Biochemist: The target is the Stage 0 sporulation protein A homolog from Bacillota, possibly just one domain of it.

Its sequence: MVVVRIAVIDDEKGILLSVSLFLELEGHTPLTFSSPLEALKSINGENVDLIILDMRMPEMNGERVANLLKANPETRNIPLILFSAHESLPEVAERVGAQGILEKPFHFEKLNDLINSFLQ

The starting minibinder: SDLERLLKLVKQYEKLFNFYREALEEYKENIGKDPEAAESFMRQAIMMKEALLKMEKTIERLEKKIEKNGGGKEELKEVKKIMKYYLSQ

Predicted complex (target, then binder):
């Protein structure tokens, strides 16, 4: 199993903690951000291999965050998985060029399978 | 070491359990008042519970492994006491 550095961007503390602990148990290195602005300042291709991004956050809409990540040369090539409880995820993923989607709540085995698909 | 990993996992388990408990309390506070908030807290609780269950299995496996190797008797006694408390919740 390959160790992956995974940024998790979500304003819900319970989600951040549960996802990060699961990722650690699977041998990965989570980097958690409750602020999309802090994530945008901190993430680059030298410190993160994969981004998991929540679509609804009060500080900044997740689609806007995704667009900013894809516009930035330092982050545009990092694979992006979208999280949401909303049905429009496939349409948004296509618009922003995201590489995966995951509807909340999800079983962590689905997250694990999706991560492993990017390591191929 | 396995003992260091176990002690770290138990601390993380306790922290997550507290967030899980808080989410359930927020769900109860919002049910019948703010359905969207209640649904959000329930979604959070579901995911935290799944993580807690996976951590419980990992903690149990590490306890047994350490027991077989014969080290950390005092630390194992404390871990078993802590886990018994949380599993009774």
């Amino acid at each position: 199993m390959v160790v992956v550095r995974i940024a998790v961007i979500d304003d819900e503390k319970g989600i951040l903690l549960s996802v990060s602990l699961f990722l650690e148990l699977e041998g990965h290195t989570p980097l958690t951000f409750s602020s999309p602005l802090e994530a945008l300042k901190s993430i680059n291709g030298e410190n993160v291999d994969l981004i998991i991004l929540d679509m609804r956050m009060p500080e900044m809409n997740g689609e806007r965050v995704a667009n900013l990540l894809k516009a930035n040369p330092e982050t545009r090539n990092i694979p992006l998985i979208l999280f949401s409880a909303h049905e429009s995820l496939p349409e948004v993923a296509e618009r922003v060029g995201a590489q995966g989607i995951l509807e909340k709540p999800f079983h962590f085995e689905k997250l694990n399978d999706l991560i492993n698909s990017f390591l191929q | 070491s396995d003992l260091e990993r176990l002690l770290k996992l138990v601390k993380q388990y306790e922290k997550l359990f507290n967030f899980y408990r808080e989410a359930l309390e927020e769900y109860k506070e919002n049910i019948g008042k703010d359905p969207e908030a209640a649904e959000s807290f329930m979604r959070q609780a579901i995911m935290m519970k799944e993580a807690l269950l996976k951590m419980e299995k990992t903690i149990e496996r590490l306890e047994k492994k350490i027991e077989k190797n014969g080290g950390g008797k005092e630390e194992l006694k404390e871990v078993k006491k802590i886990m018994k408390y949380y599993l009774s919740q």

Structural biologist: Every structure and every verdict on binding here is predicted from a modeled interface, not measured.

Biochemist: The first design changes Gln44 to Tyr in the binder's second helix, where the glutamine lies against the target's Glu12 and Ile15. How does it fare?

Structural biologist: It ranks far worse than the starting sequence. Tyrosine keeps both neighbors, and binder Phe19 reaches target Gly14, but hydrogen bonds from binder Gln12 to target Glu24 and binder Ser40 to target Glu12 disappear. The ring may unsettle the surrounding polar contacts.

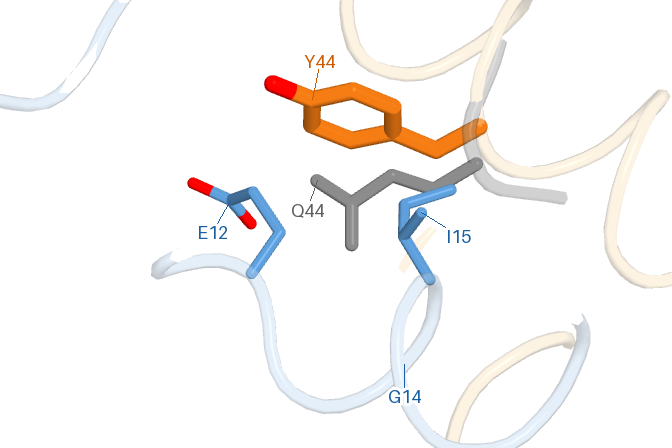
Gln44 to Tyr beside target Glu12, Gly14 and Ile15, with the old side chain gray, the new one orange and target residues blue. The close-ups each come from a single predicted structure, whose polar contacts are dashed; the text goes by what most predictions agree on, which may be fewer bonds.

Biochemist: What about Gln44 to Ile, against the same Glu12 and Ile15?

Structural biologist: That also ranks far worse. Isoleucine touches both, and binder Phe19 again meets target Gly14, but binder Ser40 loses its bond to Glu12. Both changes sacrifice that bond, which suggests it matters.

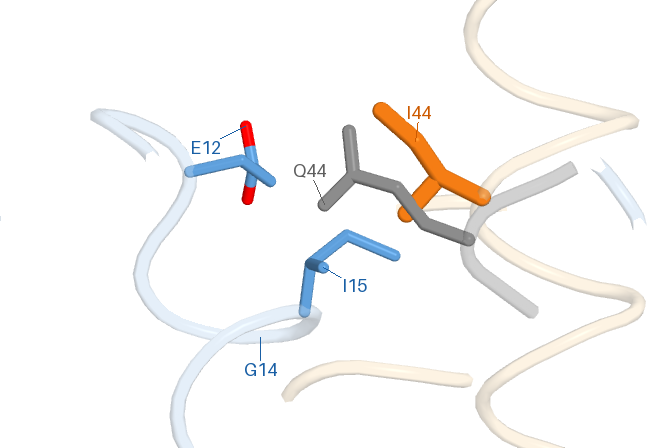
Gln44 to Ile, with target Glu12, Gly14 and Ile15.

Biochemist: Further along that helix, Glu50 to Asp? The glutamate rests on target His107 and Phe108, hydrogen bonding to the histidine and to the Phe108 backbone.

Structural biologist: This design ranks better and becomes the parent sequence, the one later changes build on. Aspartate keeps the backbone bond and the Phe108 contact, while binder Lys54 now meets Phe108 too. The shorter side chain may allow a closer fit, outweighing the loss of His107 and the like charge of nearby target Glu109.

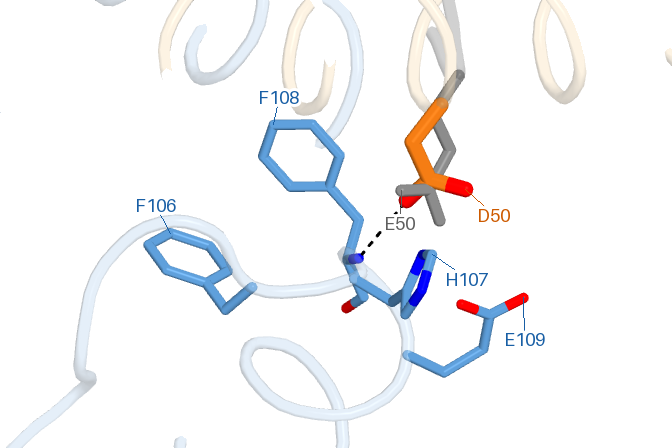
Glu50 to Asp, with target Phe106, His107, Phe108 and Glu109.

Biochemist: Binder Met48 lies over target Gly14. What does Met48 to Gln do?

Structural biologist: The ranking is about the same, so the parent sequence stays. Glutamine covers Gly14 as well, and this shallow spot seems to accept a polar side chain of similar length.

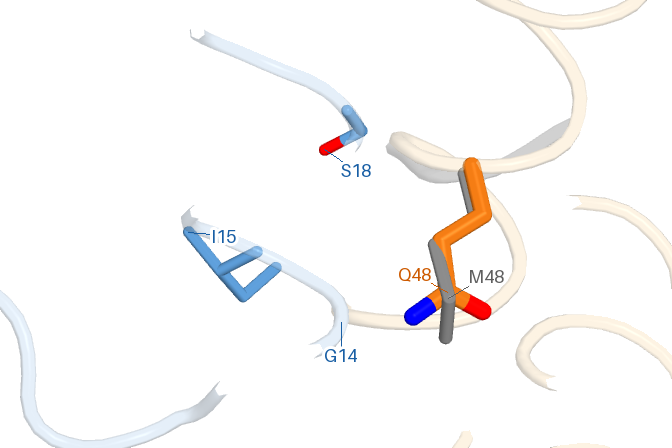
Met48 to Gln, with target Gly14, Ile15 and Ser18.

Biochemist: Suppose Gln44 to Tyr is made with Asp50 in place. Here the glutamine hydrogen bonds to target Glu12, besides touching it and Ile15.

Structural biologist: This time it ranks about level with the parent sequence, and Gln44 stays. Tyrosine keeps the packing without that bond, but no other contact is lost. Its earlier cost therefore seems to depend on the rest of the interface.

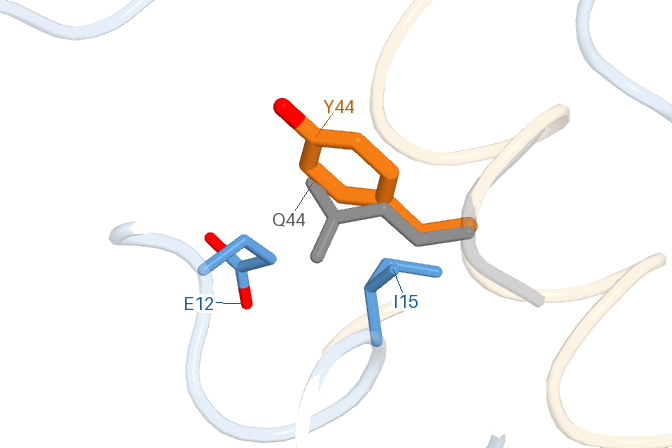
Gln44 to Tyr in the Asp50 background, with target Glu12 and Ile15.

Biochemist: Binder Ala51 sits against target Ser18 and Phe108. How about Ala51 to Trp?

Structural biologist: It ranks far worse, and the prediction cannot place the binder reliably. With no contacts to trust, I can only infer that the broad, rigid indole does not fit.

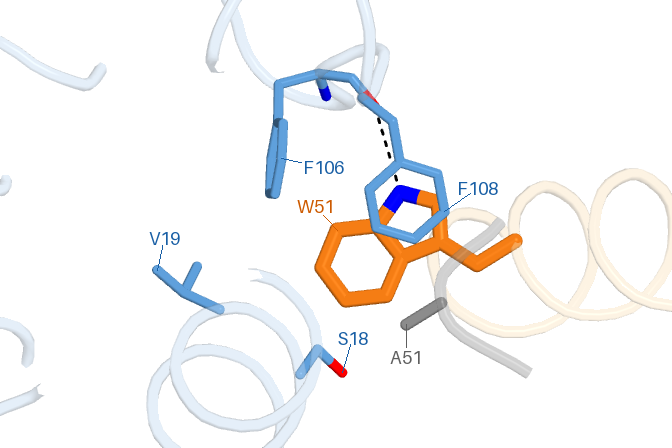
Ala51 to Trp, with target Ser18, Val19, Phe106 and Phe108.

Biochemist: And Arg43 to Val? That binder arginine lies along the target's loop residues Ala85, Lys104 and Pro105.

Structural biologist: The ranking hardly moves, so it isn't adopted. Valine still touches Lys104 and Pro105 but no longer Ala85. Arginine's reach and charge appear dispensable.

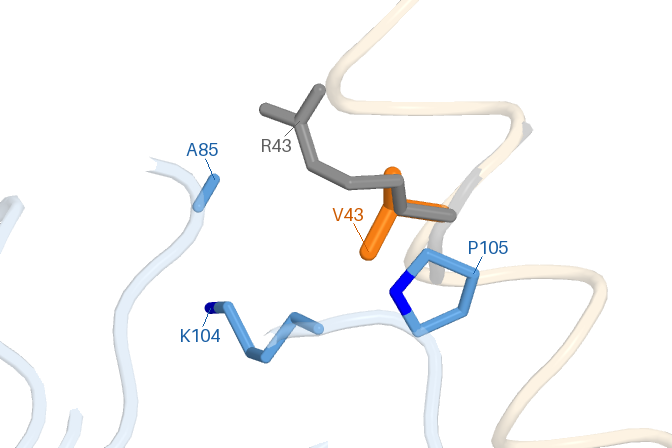
Arg43 to Val, with target Ala85, Lys104 and Pro105.

Biochemist: In the binder's first helix, Arg5 only grazes target Leu25. What happens with Arg5 to Ser?

Structural biologist: It ranks worse than the parent sequence. Serine makes no lasting contact with the target, and binder Asp50 gains a hydrogen bond to target His107, so the contacts don't explain the drop. Serine's weaker preference for helices is one possibility.

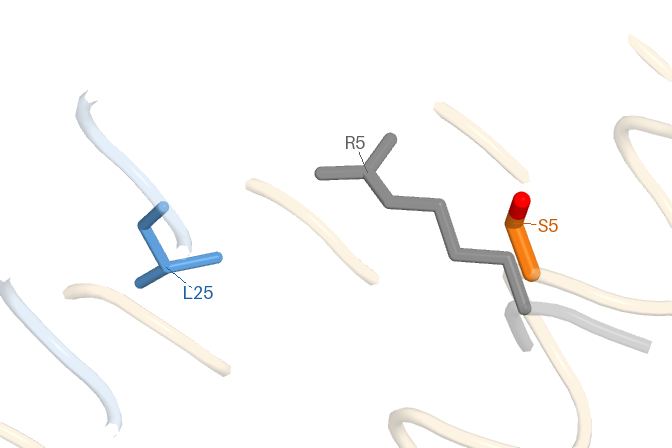
Arg5 to Ser, with target Leu25.

Biochemist: Back at the binder alanine facing target Ser18 and Phe108, what about Ala51 to Asn?

Structural biologist: This ranks far worse, again without a dependable binding arrangement. Asparagine is much smaller than tryptophan, so bulk is unlikely to be the whole story. Burying a polar amide beside Phe108 may be costly, and asparagine also suits helices poorly.

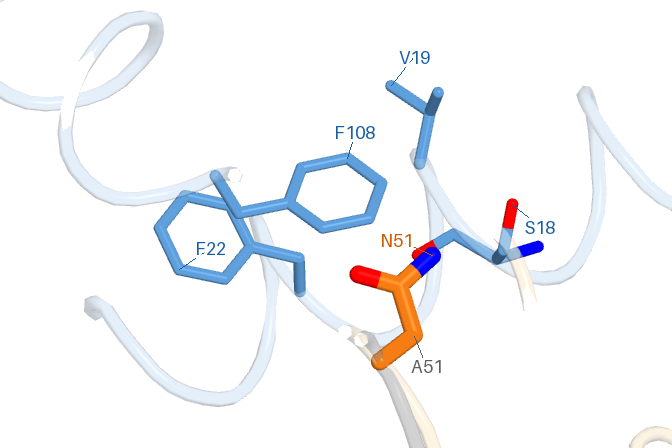
Ala51 to Asn laid onto the earlier design's pose, with target Ser18, Val19, Phe22 and Phe108.

Biochemist: Leu16, in the binder's first helix, nestles against target Leu17, Ser18 and Leu21. How does Leu16 to Phe compare?

Structural biologist: It ranks far worse, and the modeled placement becomes uncertain. Both residues are hydrophobic, so shape is the likely problem: a flat ring may not fit where the branched leucine does.

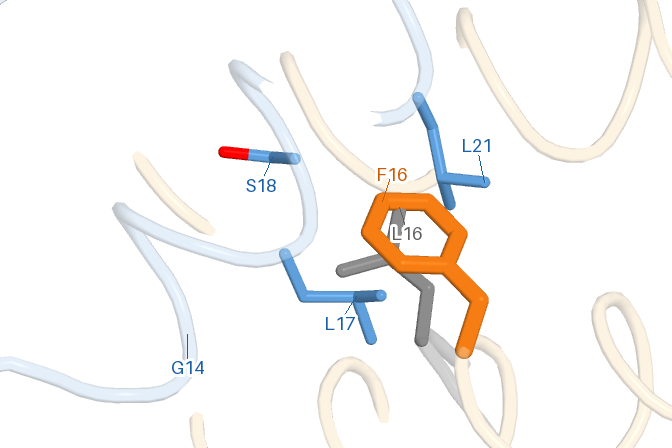
Leu16 to Phe, with target Gly14, Leu17, Ser18 and Leu21.

Biochemist: Binder Ser40 hydrogen bonds to target Glu12. What comes of Ser40 to Asn?

Structural biologist: The design ranks better, and Asn40 joins Asp50 in the parent sequence. Asparagine bonds to the same glutamate, so no new partner explains the gain. Its longer side chain may present a donor to the carboxylate at a better distance or angle.

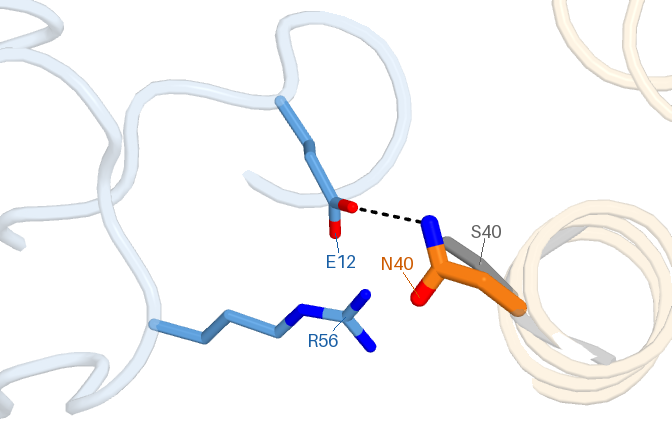
Ser40 to Asn, with target Glu12 and Arg56.

Biochemist: What if Arg43 to Glu reverses the binder's charge beside target Ala85, Lys104 and Pro105?

Structural biologist: It ranks about the same and isn't carried forward. Glutamate keeps Pro105, gives up Ala85 and Lys104, and forms a salt bridge with target Arg56. Those effects may cancel, though the valine result suggests the position is simply tolerant.

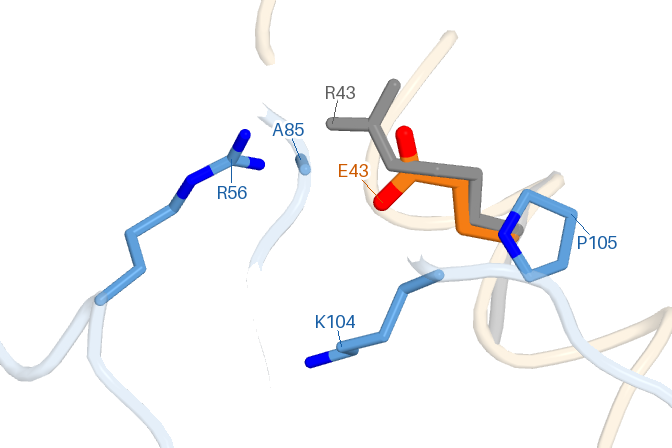
Arg43 to Glu, with target Arg56, Ala85, Lys104 and Pro105.

Biochemist: Now Asp50 to Phe. In the current parent sequence, the aspartate touches target His107 and Phe108, bonds to the Phe108 backbone and sits near the negative Glu109.

Structural biologist: That ranks worse. The ring lies against target Phe106, His107 and Phe108 but cannot make the backbone bond. Binder Arg43 and Met47 both leave target Lys104. Met47 gains Phe108, while binder Lys54 trades Phe108 for a salt bridge with target Glu26. The backbone bond, which glutamate and aspartate share, seems worth more than extra packing and relief from charge repulsion.

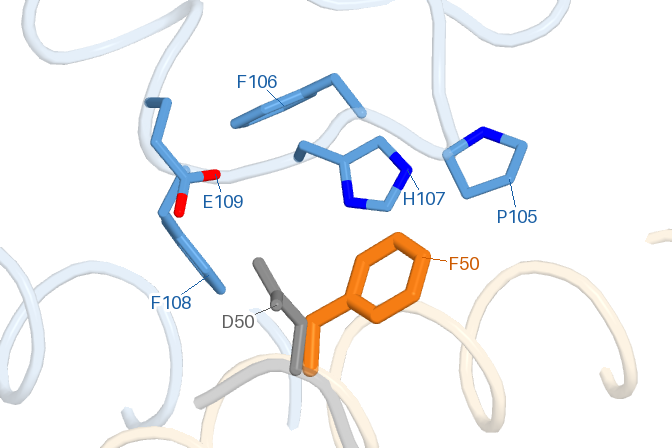
Asp50 to Phe, with target Pro105, Phe106, His107, Phe108 and Glu109.

Biochemist: What does Ala51 to Met do, where the binder's alanine meets target Ser18 and Phe108?

Structural biologist: It ranks better, so the parent sequence takes on Met51. Methionine keeps those neighbors and extends to target Leu21, Phe22 and Leu25. A salt bridge from binder Glu36 to target Arg56 is lost, as is binder Thr58's packing on Leu25. A slender, flexible, nonpolar side chain can probably thread into this hydrophobic patch in a way that tryptophan and asparagine cannot.

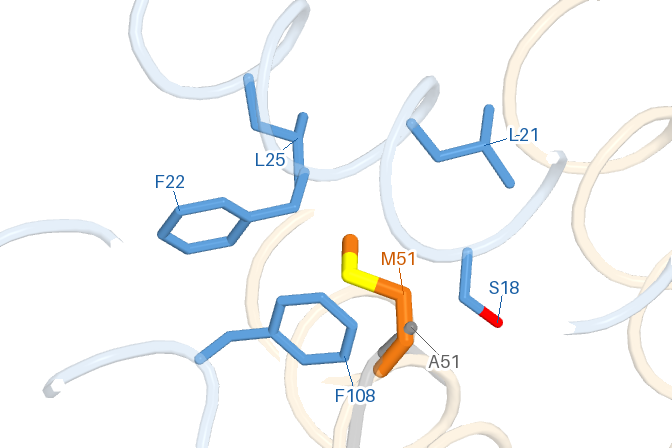
Ala51 to Met, with target Ser18, Leu21, Phe22, Leu25 and Phe108.

Biochemist: A helical turn away, binder Met47 contacts target Ile15, Lys104, Pro105 and Phe106. How does Met47 to Phe do?

Structural biologist: Worse is how it ranks. The ring keeps Ile15 and Phe106 and reaches target Ser18, Val19, Phe83 and Phe108, but leaves Lys104 and Pro105. Binder Leu16, Ile46 and Asp50 also lose their respective contacts with target Ser18, Pro105 and His107. The ring may fill its own pocket at the expense of its neighbors' fit.

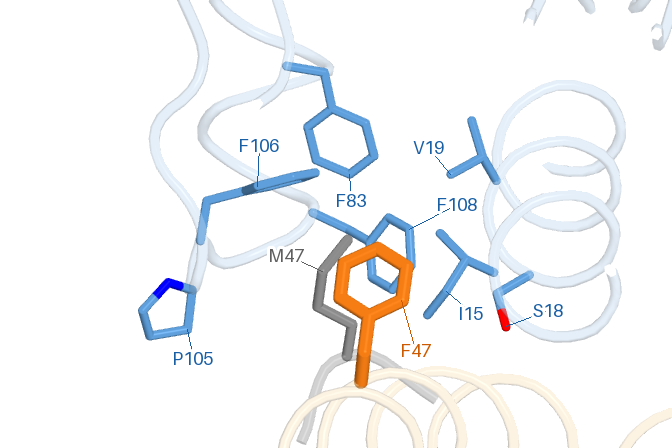
Met47 to Phe, with target Ile15, Ser18, Val19, Phe83, Pro105, Phe106 and Phe108.

Biochemist: Binder Leu9 now just brushes target Leu25. What about Leu9 to Met?

Structural biologist: It ranks roughly even with the parent sequence, which stays as it is. Methionine only skims Leu25 too, so this edge position probably contributes little with either residue.

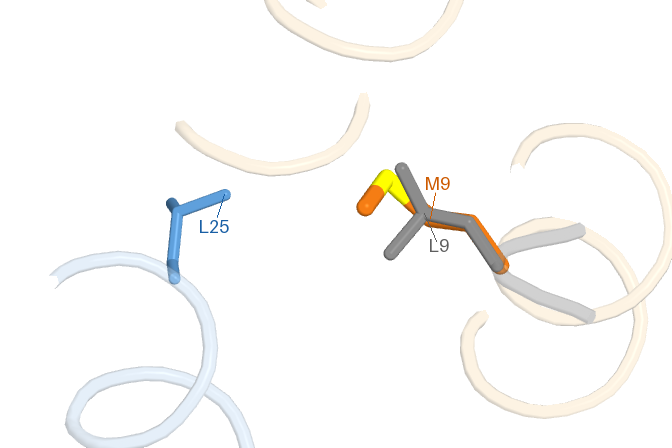
Leu9 to Met, with target Leu25.

Biochemist: And Met48 to Ile, where the binder covers target Gly14?

Structural biologist: The ranking is essentially unchanged, and Met48 is retained. Isoleucine lies on Gly14, and binder Glu36 regains its salt bridge with target Arg56 to no clear benefit. As with glutamine, the side chain's identity seems to matter little.

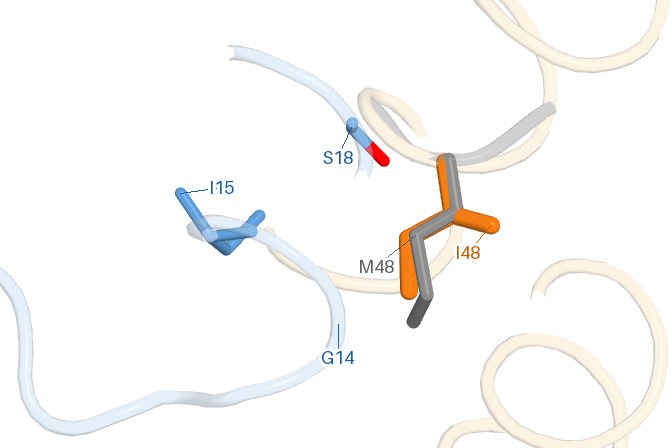
Met48 to Ile, with target Gly14, Ile15 and Ser18.

Biochemist: Thr58, in the binder's second helix, makes only glancing contact with target Leu25. What does Thr58 to Ile give?

Structural biologist: It ranks about the same and isn't kept. Isoleucine settles against Leu25, but binder Leu16 loses target Ser18 and binder Lys54 loses target Phe108. The gain and losses may offset each other.

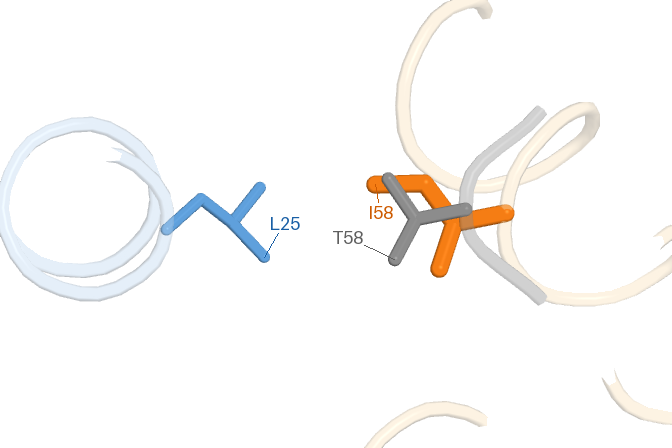
Thr58 to Ile, with target Leu25.

Biochemist: Which design is best overall?

Structural biologist: The one combining Glu50 to Asp, Ser40 to Asn and Ala51 to Met. It ranks far better than the start, and its interface is predicted with confidence.

Its sequence: SDLERLLKLVKQYEKLFNFYREALEEYKENIGKDPEAAENFMRQAIMMKDMLLKMEKTIERLEKKIEKNGGGKEELKEVKKIMKYYLSQ

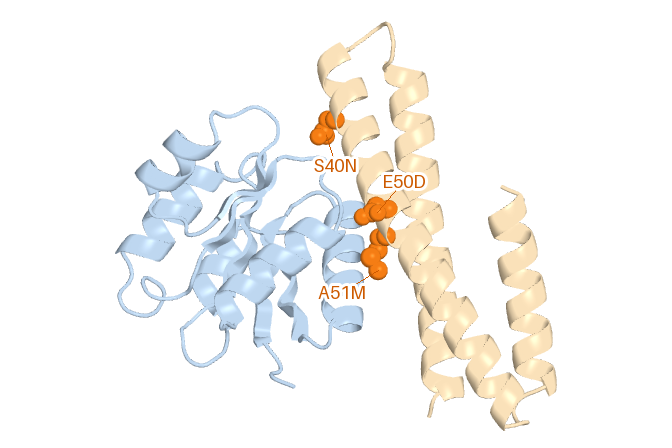
The whole final complex, with the target pale blue, the binder pale orange and side chains that differ from the start as orange spheres.

Biochemist: So what does this target want from a binder?

Structural biologist: The predictions favor a closely fitted hydrophobic center with polar anchors on either side. Binder Leu16, Phe19 and Met55 cover the target helix running from Lys13 through Leu21. Flexible methionines suit binder position 47, between target Ile15 and the Lys104 to Phe106 loop, and position 51, against target Leu21, Phe22, Leu25 and Phe108.

On one side, binder Asn40 and Gln44 hydrogen bond to target Glu12. On the other, a short acidic side chain at binder position 50 bonds to the target's Phe108 backbone, while binder Lys54 lies on target Phe22 and Phe108 and pairs with Glu109. Binder positions 9, 43, 48 and 58 tolerate the changes tried, without gaining from them.

The predictions argue against aromatic rings at binder positions 16, 47, 50 and 51, asparagine at 51, serine at 5, and changes at 44 that disturb the neighboring bond to target Glu12. Touching more of the target seems to help only when the surrounding fit largely survives.